# Tuning a minibinder against a GNAT acetyltransferase

The target, an acetyltransferase (GNAT) domain-containing protein from Bacillaceae: MDEITVAQMTFEEISPIVPYVIKGRMRVRNTENTIWFGAKLGDEIVGVVSCVLRRSYVYYNSDFVRKEYRKKGIYARLFEERDKFVLTLNRDLIKAKCTPNSLNHYLKNGFVATAKGRSLTPVERRI

The starting design, a 63-residue minibinder: MSAQERAAEDPELRRYLEELQAYVEASPSIGEIAAFFERVFSALGSPERQDILLEAFEEVLNQ

Modelled complex:
Amino acid sequence: MDEITVAQMTFEEISPIVPYVIKGRMRVRNTENTIWFGAKLGDEIVGVVSCVLRRSYVYYNSDFVRKEYRKKGIYARLFEERDKFVLTLNRDLIKAKCTPNSLNHYLKNGFVATAKGRSLTPVERRI
Amino acid sequence: MSAQERAAEDPELRRYLEELQAYVEASPSIGEIAAFFERVFSALGSPERQDILLEAFEEVLNQ
């Protein structure tokens, strides 16, 4: 069986996951400042994260792993790959808005909650 | 103005939106929709046009 690979990808390369993301009731947006990272099993895209380059910080977004591929460490690998990319940039602040499902992973990776949100919890990490 | 209306102002985006709407009416599998997305987004190549169509696709798939 094929191994899972995790790498920076174009939006076009990750786009097959978009119907799965939408079915999971998450929004997907693409801009010229969005950098995508995908996890593939063979030719099949099974997970995605992104970061958006803002003027003075990086915004983490689009954290999604297809249901049948969860709890296999794929999310952690995607998160790490995105973190490695961000370390090459000249921004020292990362922001995100976490779902209940993702919040603990962000806290374990050094993010702190900056406010209490209704459905999303804003978090940040100074590098 | 809705993303479908905005997409319709661009003839190429309008064609892809019409193709998706017809495709969804045929009750395709999620894997078939995924392949359609890959083809369409690769053909466009512009983040701005991709994002307009992406939002329009979200409107169609959530109807």

The site combined a helical stretch of the target, from F11 to K23, with a loop running from R25 to E32. The binder's helix 3 lay against the helical stretch, while helix 4 reached both regions.

All structures and binding changes described here came from computation, with none observed in an experiment. Each candidate was built on the best design so far, called the template.

## 1. E to K at position 38

Predicted binding under E to K at position 38 was severely impaired. The binder's E38, on helix 3, had rested against target P16. With its charge reversed, the binder could not be placed reliably, leaving the cause unclear.

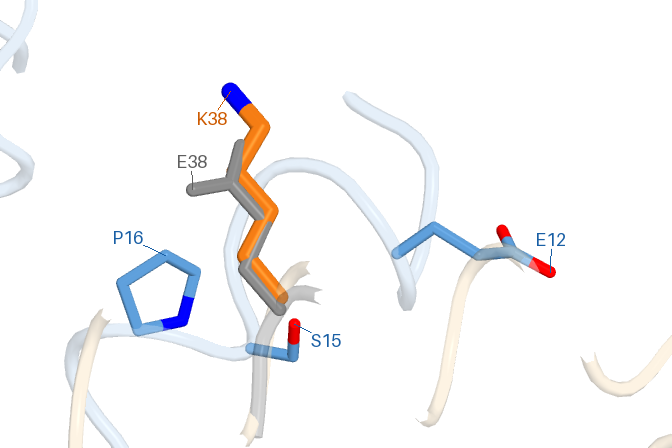
E to K at position 38 near target E12, S15 and P16, with the old side chain gray, the new one orange and target residues blue. In every panel, a dashed line is a polar contact in that particular model; the text follows the consensus of the predictions, so the two can differ.

## 2. E to D at position 38, E to A at position 48

With E to D at position 38 and E to A at position 48, the binder was predicted to grip far worse. One change shortened the side chain touching target P16, and the other removed a negative charge near target E32. Easing that repulsion might have helped, but no dependable complex emerged, and neither change could be blamed alone.

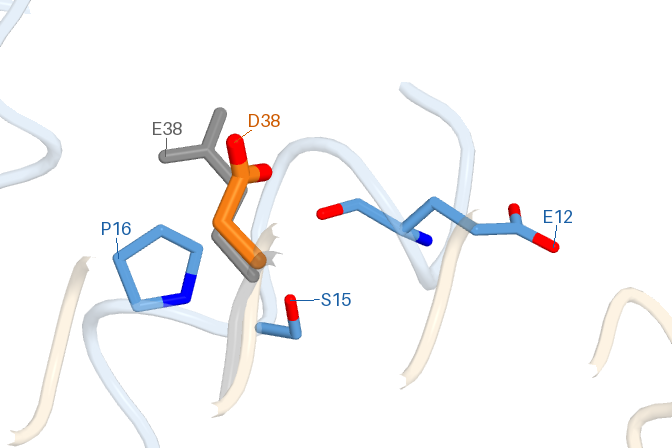
E to D at position 38, overlaid on the template's pose, near target E12, S15 and P16.

## 3. I to D at position 30

With I to D at position 30 in place, computed binding fell sharply. The binder's I30, on helix 3, had nestled against target P19, Y20 and K23. The new pose was uncertain, but a short, charged aspartate probably made a poor partner for the proline and tyrosine rings.

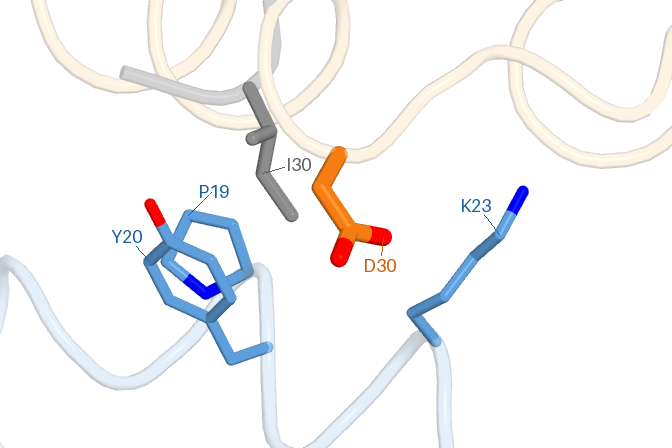
I to D at position 30 beside target P19, Y20 and K23.

## 4. I to E at position 30

Relative to the template, I to E at position 30 greatly reduced predicted binding. Glutamate had more reach toward target K23 than aspartate, yet again no trustworthy pose appeared. Losing isoleucine's nonpolar contacts may have been more than this template could absorb.

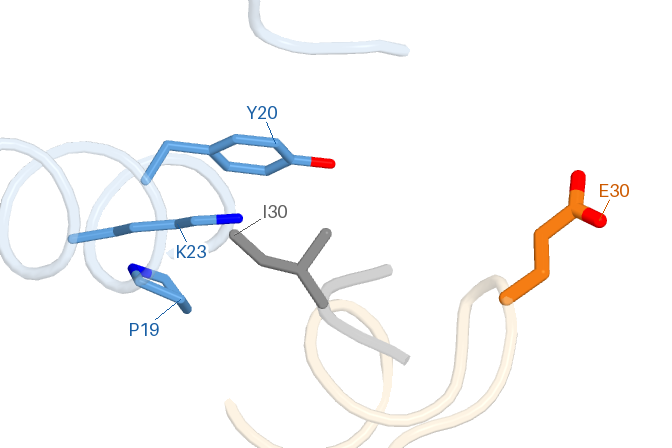
I to E at position 30, overlaid on the template's pose, beside target P19, Y20 and K23.

## 5. D to Q at position 51

Modelled binding under D to Q at position 51 was greatly improved. On helix 4, the binder's D51 had touched target R29 and N30 and hydrogen-bonded to the N30 backbone. Glutamine kept that bond and the R29 contact, though it no longer packed against N30, and binder L54 lost touch with target R29.

These contacts did not explain so large a gain. Possibly a neutral amide, able to donate and accept hydrogen bonds, was easier to bury against the loop's backbone. This candidate became the template.

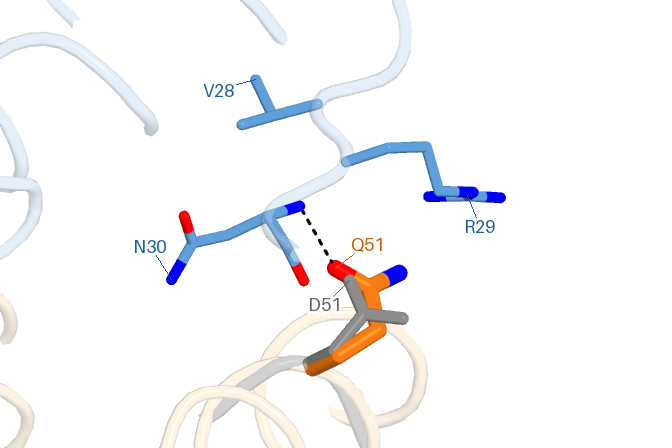
D to Q at position 51 alongside target V28, R29 and N30.

## 6. F to T at position 37, Q to N at position 50

With F to T at position 37 and Q to N at position 50, the binder's predicted grip was far worse. Threonine touched target S15 and P19, where phenylalanine had covered V18 and P19. The shorter asparagine still met target F11 but lost glutamine's hydrogen bonds to E12 and N30. Either loss could have mattered, and new contacts from binder L54 and L61 to target V18 and P19 did not compensate.

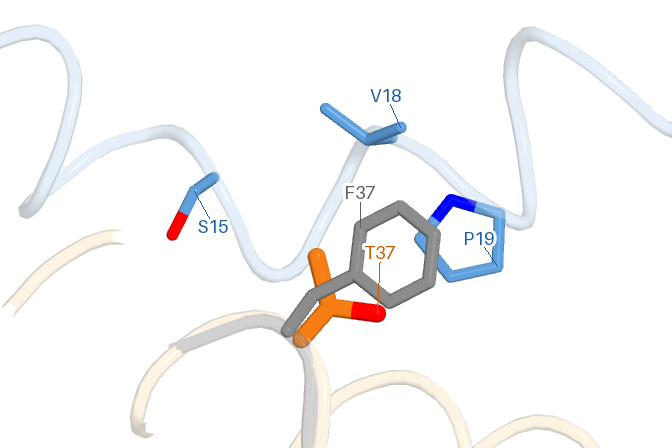
F to T at position 37 near target S15, V18 and P19.

## 7. E to R at position 25, I to E at position 30

With E to R at position 25 and I to E at position 30 in place, computed binding stayed about level, so the template was kept. Binder position 25, on helix 2, made no lasting target contact either way. Binder E30 lost target P19, retained Y20 and formed a salt bridge with K23, while approaching the like-charged E68.

This same glutamate had been very costly in candidate 4. Binder Q51 may have made the interface more forgiving, although a contribution from the new arginine could not be excluded.

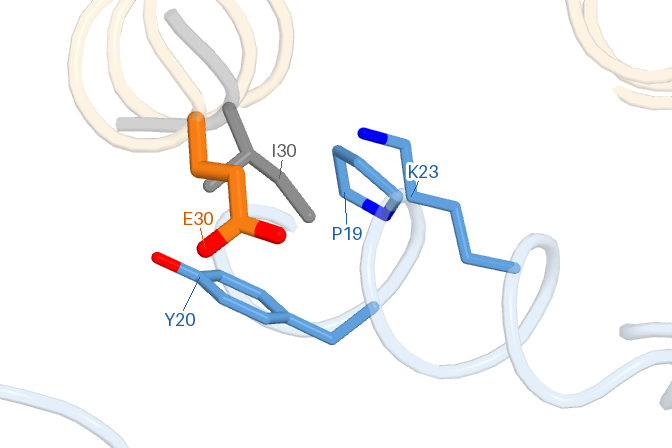
I to E at position 30 with target P19, Y20 and K23.

## 8. E to K at position 38

Relative to the current template, E to K at position 38 did essentially nothing to predicted binding and was not retained. Lysine touched target P16 just as glutamate had. Only binder Q51 separated this design from candidate 1, showing how a change's computed cost could depend on the rest of the interface.

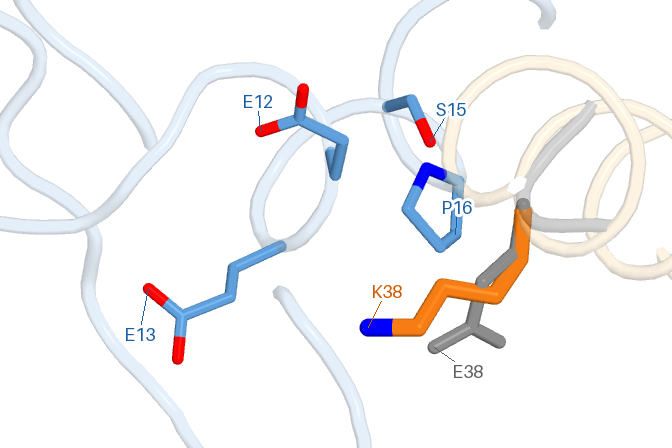
E to K at position 38 near target E12, E13, S15 and P16.

## 9. E to A at position 58

Predicted binding under E to A at position 58 was roughly preserved. On helix 4, alanine kept the contact with target I22 but gave up a hydrogen bond to the V28 backbone and a salt bridge with R29. Those polar links apparently added little overall, perhaps because water competed for them. The template stayed unchanged.

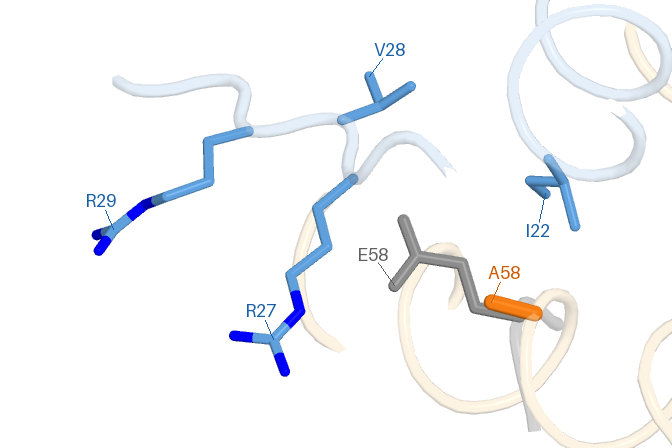
E to A at position 58 among target I22, R27, V28 and R29.

## 10. Q to I at position 50

With Q to I at position 50, the binder was expected to grip far worse. Its Q50 had leaned on target F11 while hydrogen-bonding to E12 and N30. Isoleucine's side chain could make neither bond, a plausible explanation, though the pose was too uncertain to confirm it.

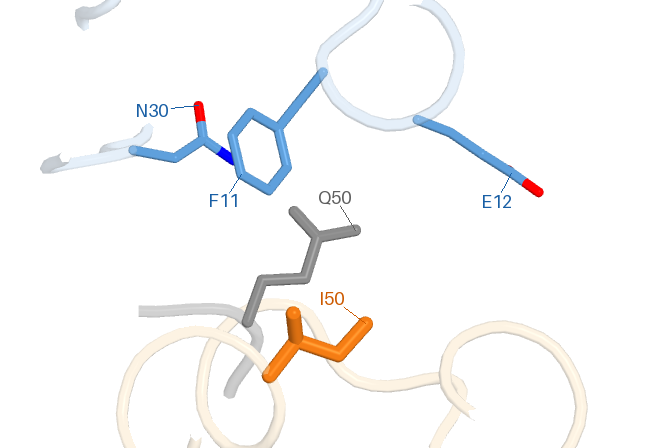
Q to I at position 50 beside target F11, E12 and N30.

## 11. E to R at position 38, L to Y at position 61

With E to R at position 38 and L to Y at position 61 in place, modelled binding fell steeply. The original residues had touched target P16 and I22, respectively, and the candidate found no convincing placement. Since this template had tolerated lysine at 38, the bulky tyrosine seemed the likelier cause, but it was not tested alone.

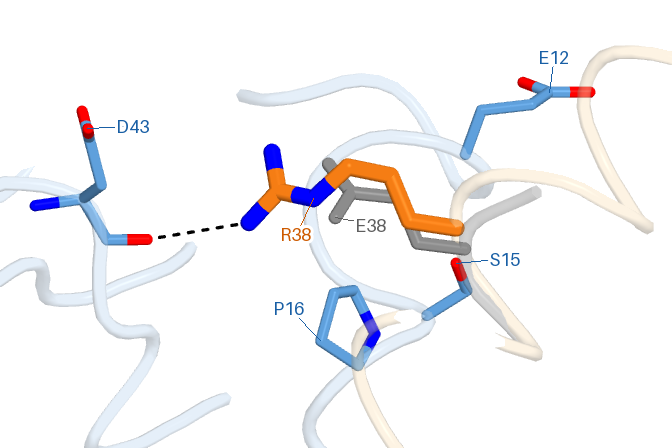
E to R at position 38 with target E12, S15, P16 and D43.

## 12. I to R at position 30

Compared with the template, I to R at position 30 reduced predicted binding. Arginine maintained contact with target P19 and Y20 but lost K23, possibly because the two positive charges repelled each other.

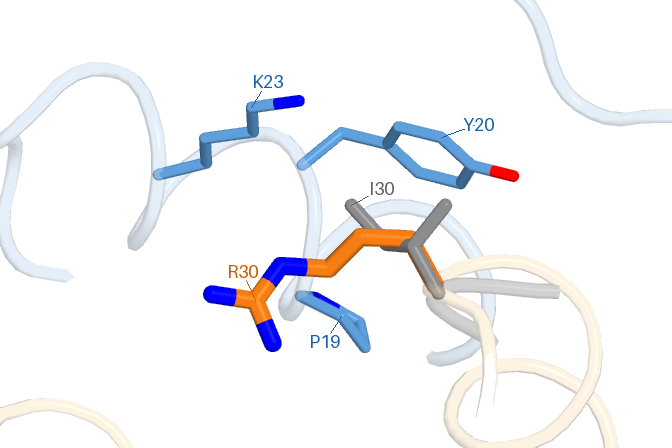
I to R at position 30 beside target P19, Y20 and K23.

## 13. F to K at position 41, N to Q at position 62

Computed binding under F to K at position 41 and N to Q at position 62 was heavily impaired. Lysine hydrogen-bonded to target S15 but lost phenylalanine's aromatic contact with F11. Binder Q62 hydrogen-bonded with target I22, R25 and M26, where asparagine had only grazed I22.

Elsewhere, binder A34 shifted from target P16 to P19, and binder P47 left target T31 and E32. Removing the aromatic ring may have unseated the helices, though the two changes were not separated.

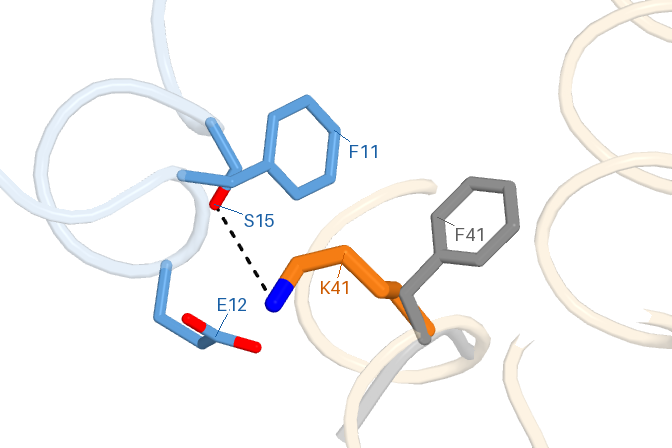
F to K at position 41, with the old binder overlaid on the new pose, near target F11, E12 and S15.

## 14. L to I at position 61

With L to I at position 61, the binder's modelled grip was far worse. Leucine had rested against target I22, and its isomer yielded no reliable pose. Branching closer to the backbone may have spoiled the fit or weakened the end of helix 4.

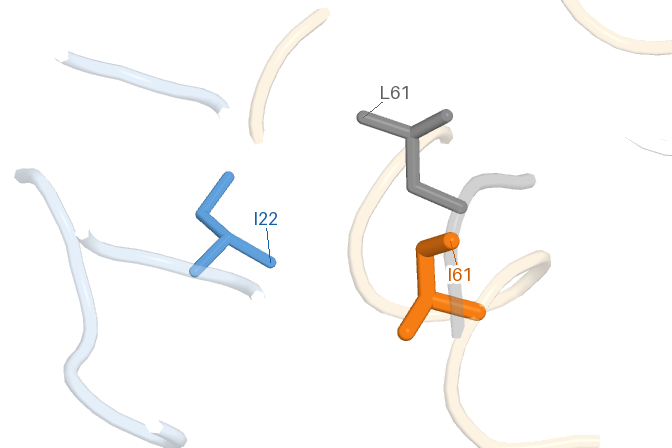
L to I at position 61 next to target I22.

## 15. F to L at position 37, Q to E at position 50

With F to L at position 37 and Q to E at position 50 in place, predicted binding dropped sharply. The binder's placement was unresolved, but either change offered an explanation. Leucine had less surface to cover target V18 and P19, while glutamate replaced a hydrogen-bond donor with a negative charge beside target E12.

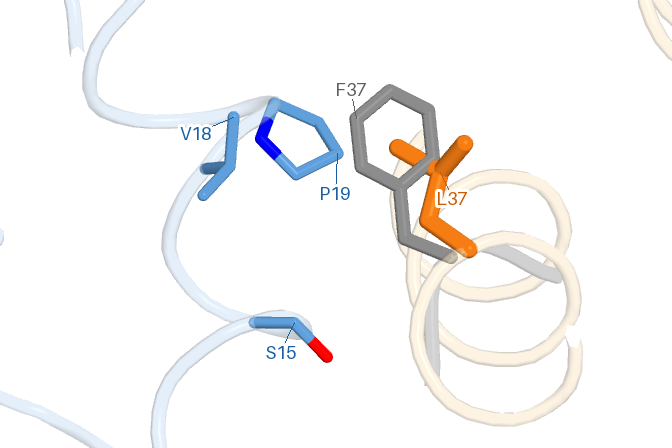
F to L at position 37, overlaid on the template's pose, near target S15, V18 and P19.

## 16. E to F at position 58, N to L at position 62

Relative to the template, E to F at position 58 with N to L at position 62 improved predicted binding. Phenylalanine gave up glutamate's polar links and lay against target I22 and R27, while leucine met I22 and R25. Binder Q51 gained a hydrogen bond to the target's V28 backbone. Binder L61 reached target P19 and formed a backbone hydrogen bond with K23, which binder I30 no longer touched.

More nonpolar coverage around target I22 probably helped, though the credit belonged to the pair. Both changes were kept.

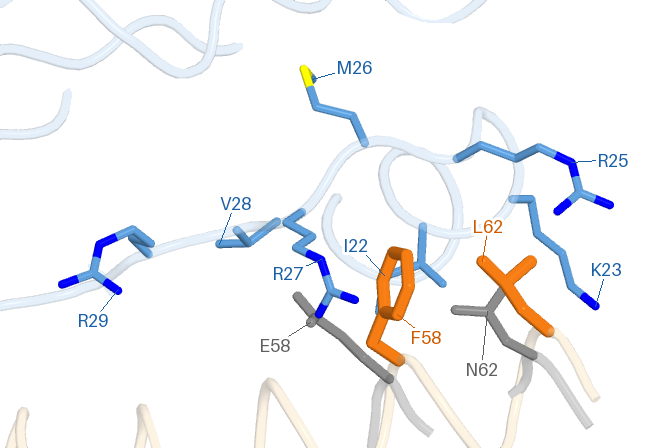
E to F at position 58 and N to L at position 62, with target I22, K23 and R25 through R29.

## What this target wants from a binder

Candidate 16 was the best overall, carrying Q51, F58 and L62, and was predicted to bind far better than the start, with a confidently modelled interface.

The final sequence: MSAQERAAEDPELRRYLEELQAYVEASPSIGEIAAFFERVFSALGSPERQQILLEAFFEVLLQ

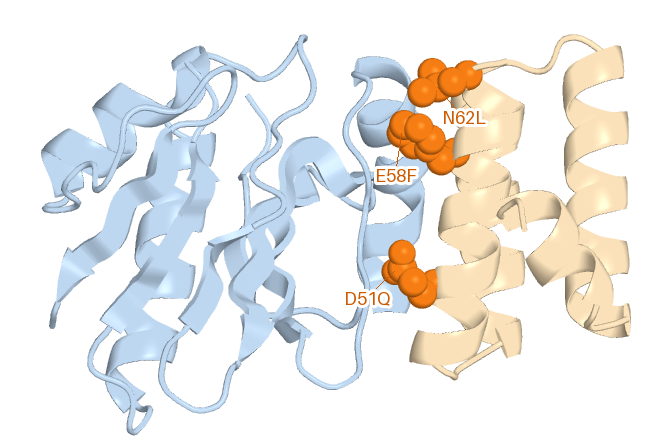
The final complex, with the target pale blue, the binder pale orange and side chains that differ from the start as orange spheres.

Along helix 3, the predictions favored keeping nonpolar side chains: binder I30 against target P19 and Y20, binder F37 over target V18, P19 and I22, and binder F41 against target F11. The evidence for both phenylalanines came only from paired changes.

On helix 4, they favored neutral glutamines, with binder Q50 bridging target E12 and N30 and binder Q51 bonding to the loop's backbone. Farther along, they favored hydrophobic F58, L61 and L62 on the binder, gathered around target I22.

They disfavored replacing binder Q50 or L61, even conservatively, and putting aspartate or arginine at position 30. Glutamate at 30 and lysine at 38 were tolerated only in designs carrying Q51, and neither brought a predicted gain.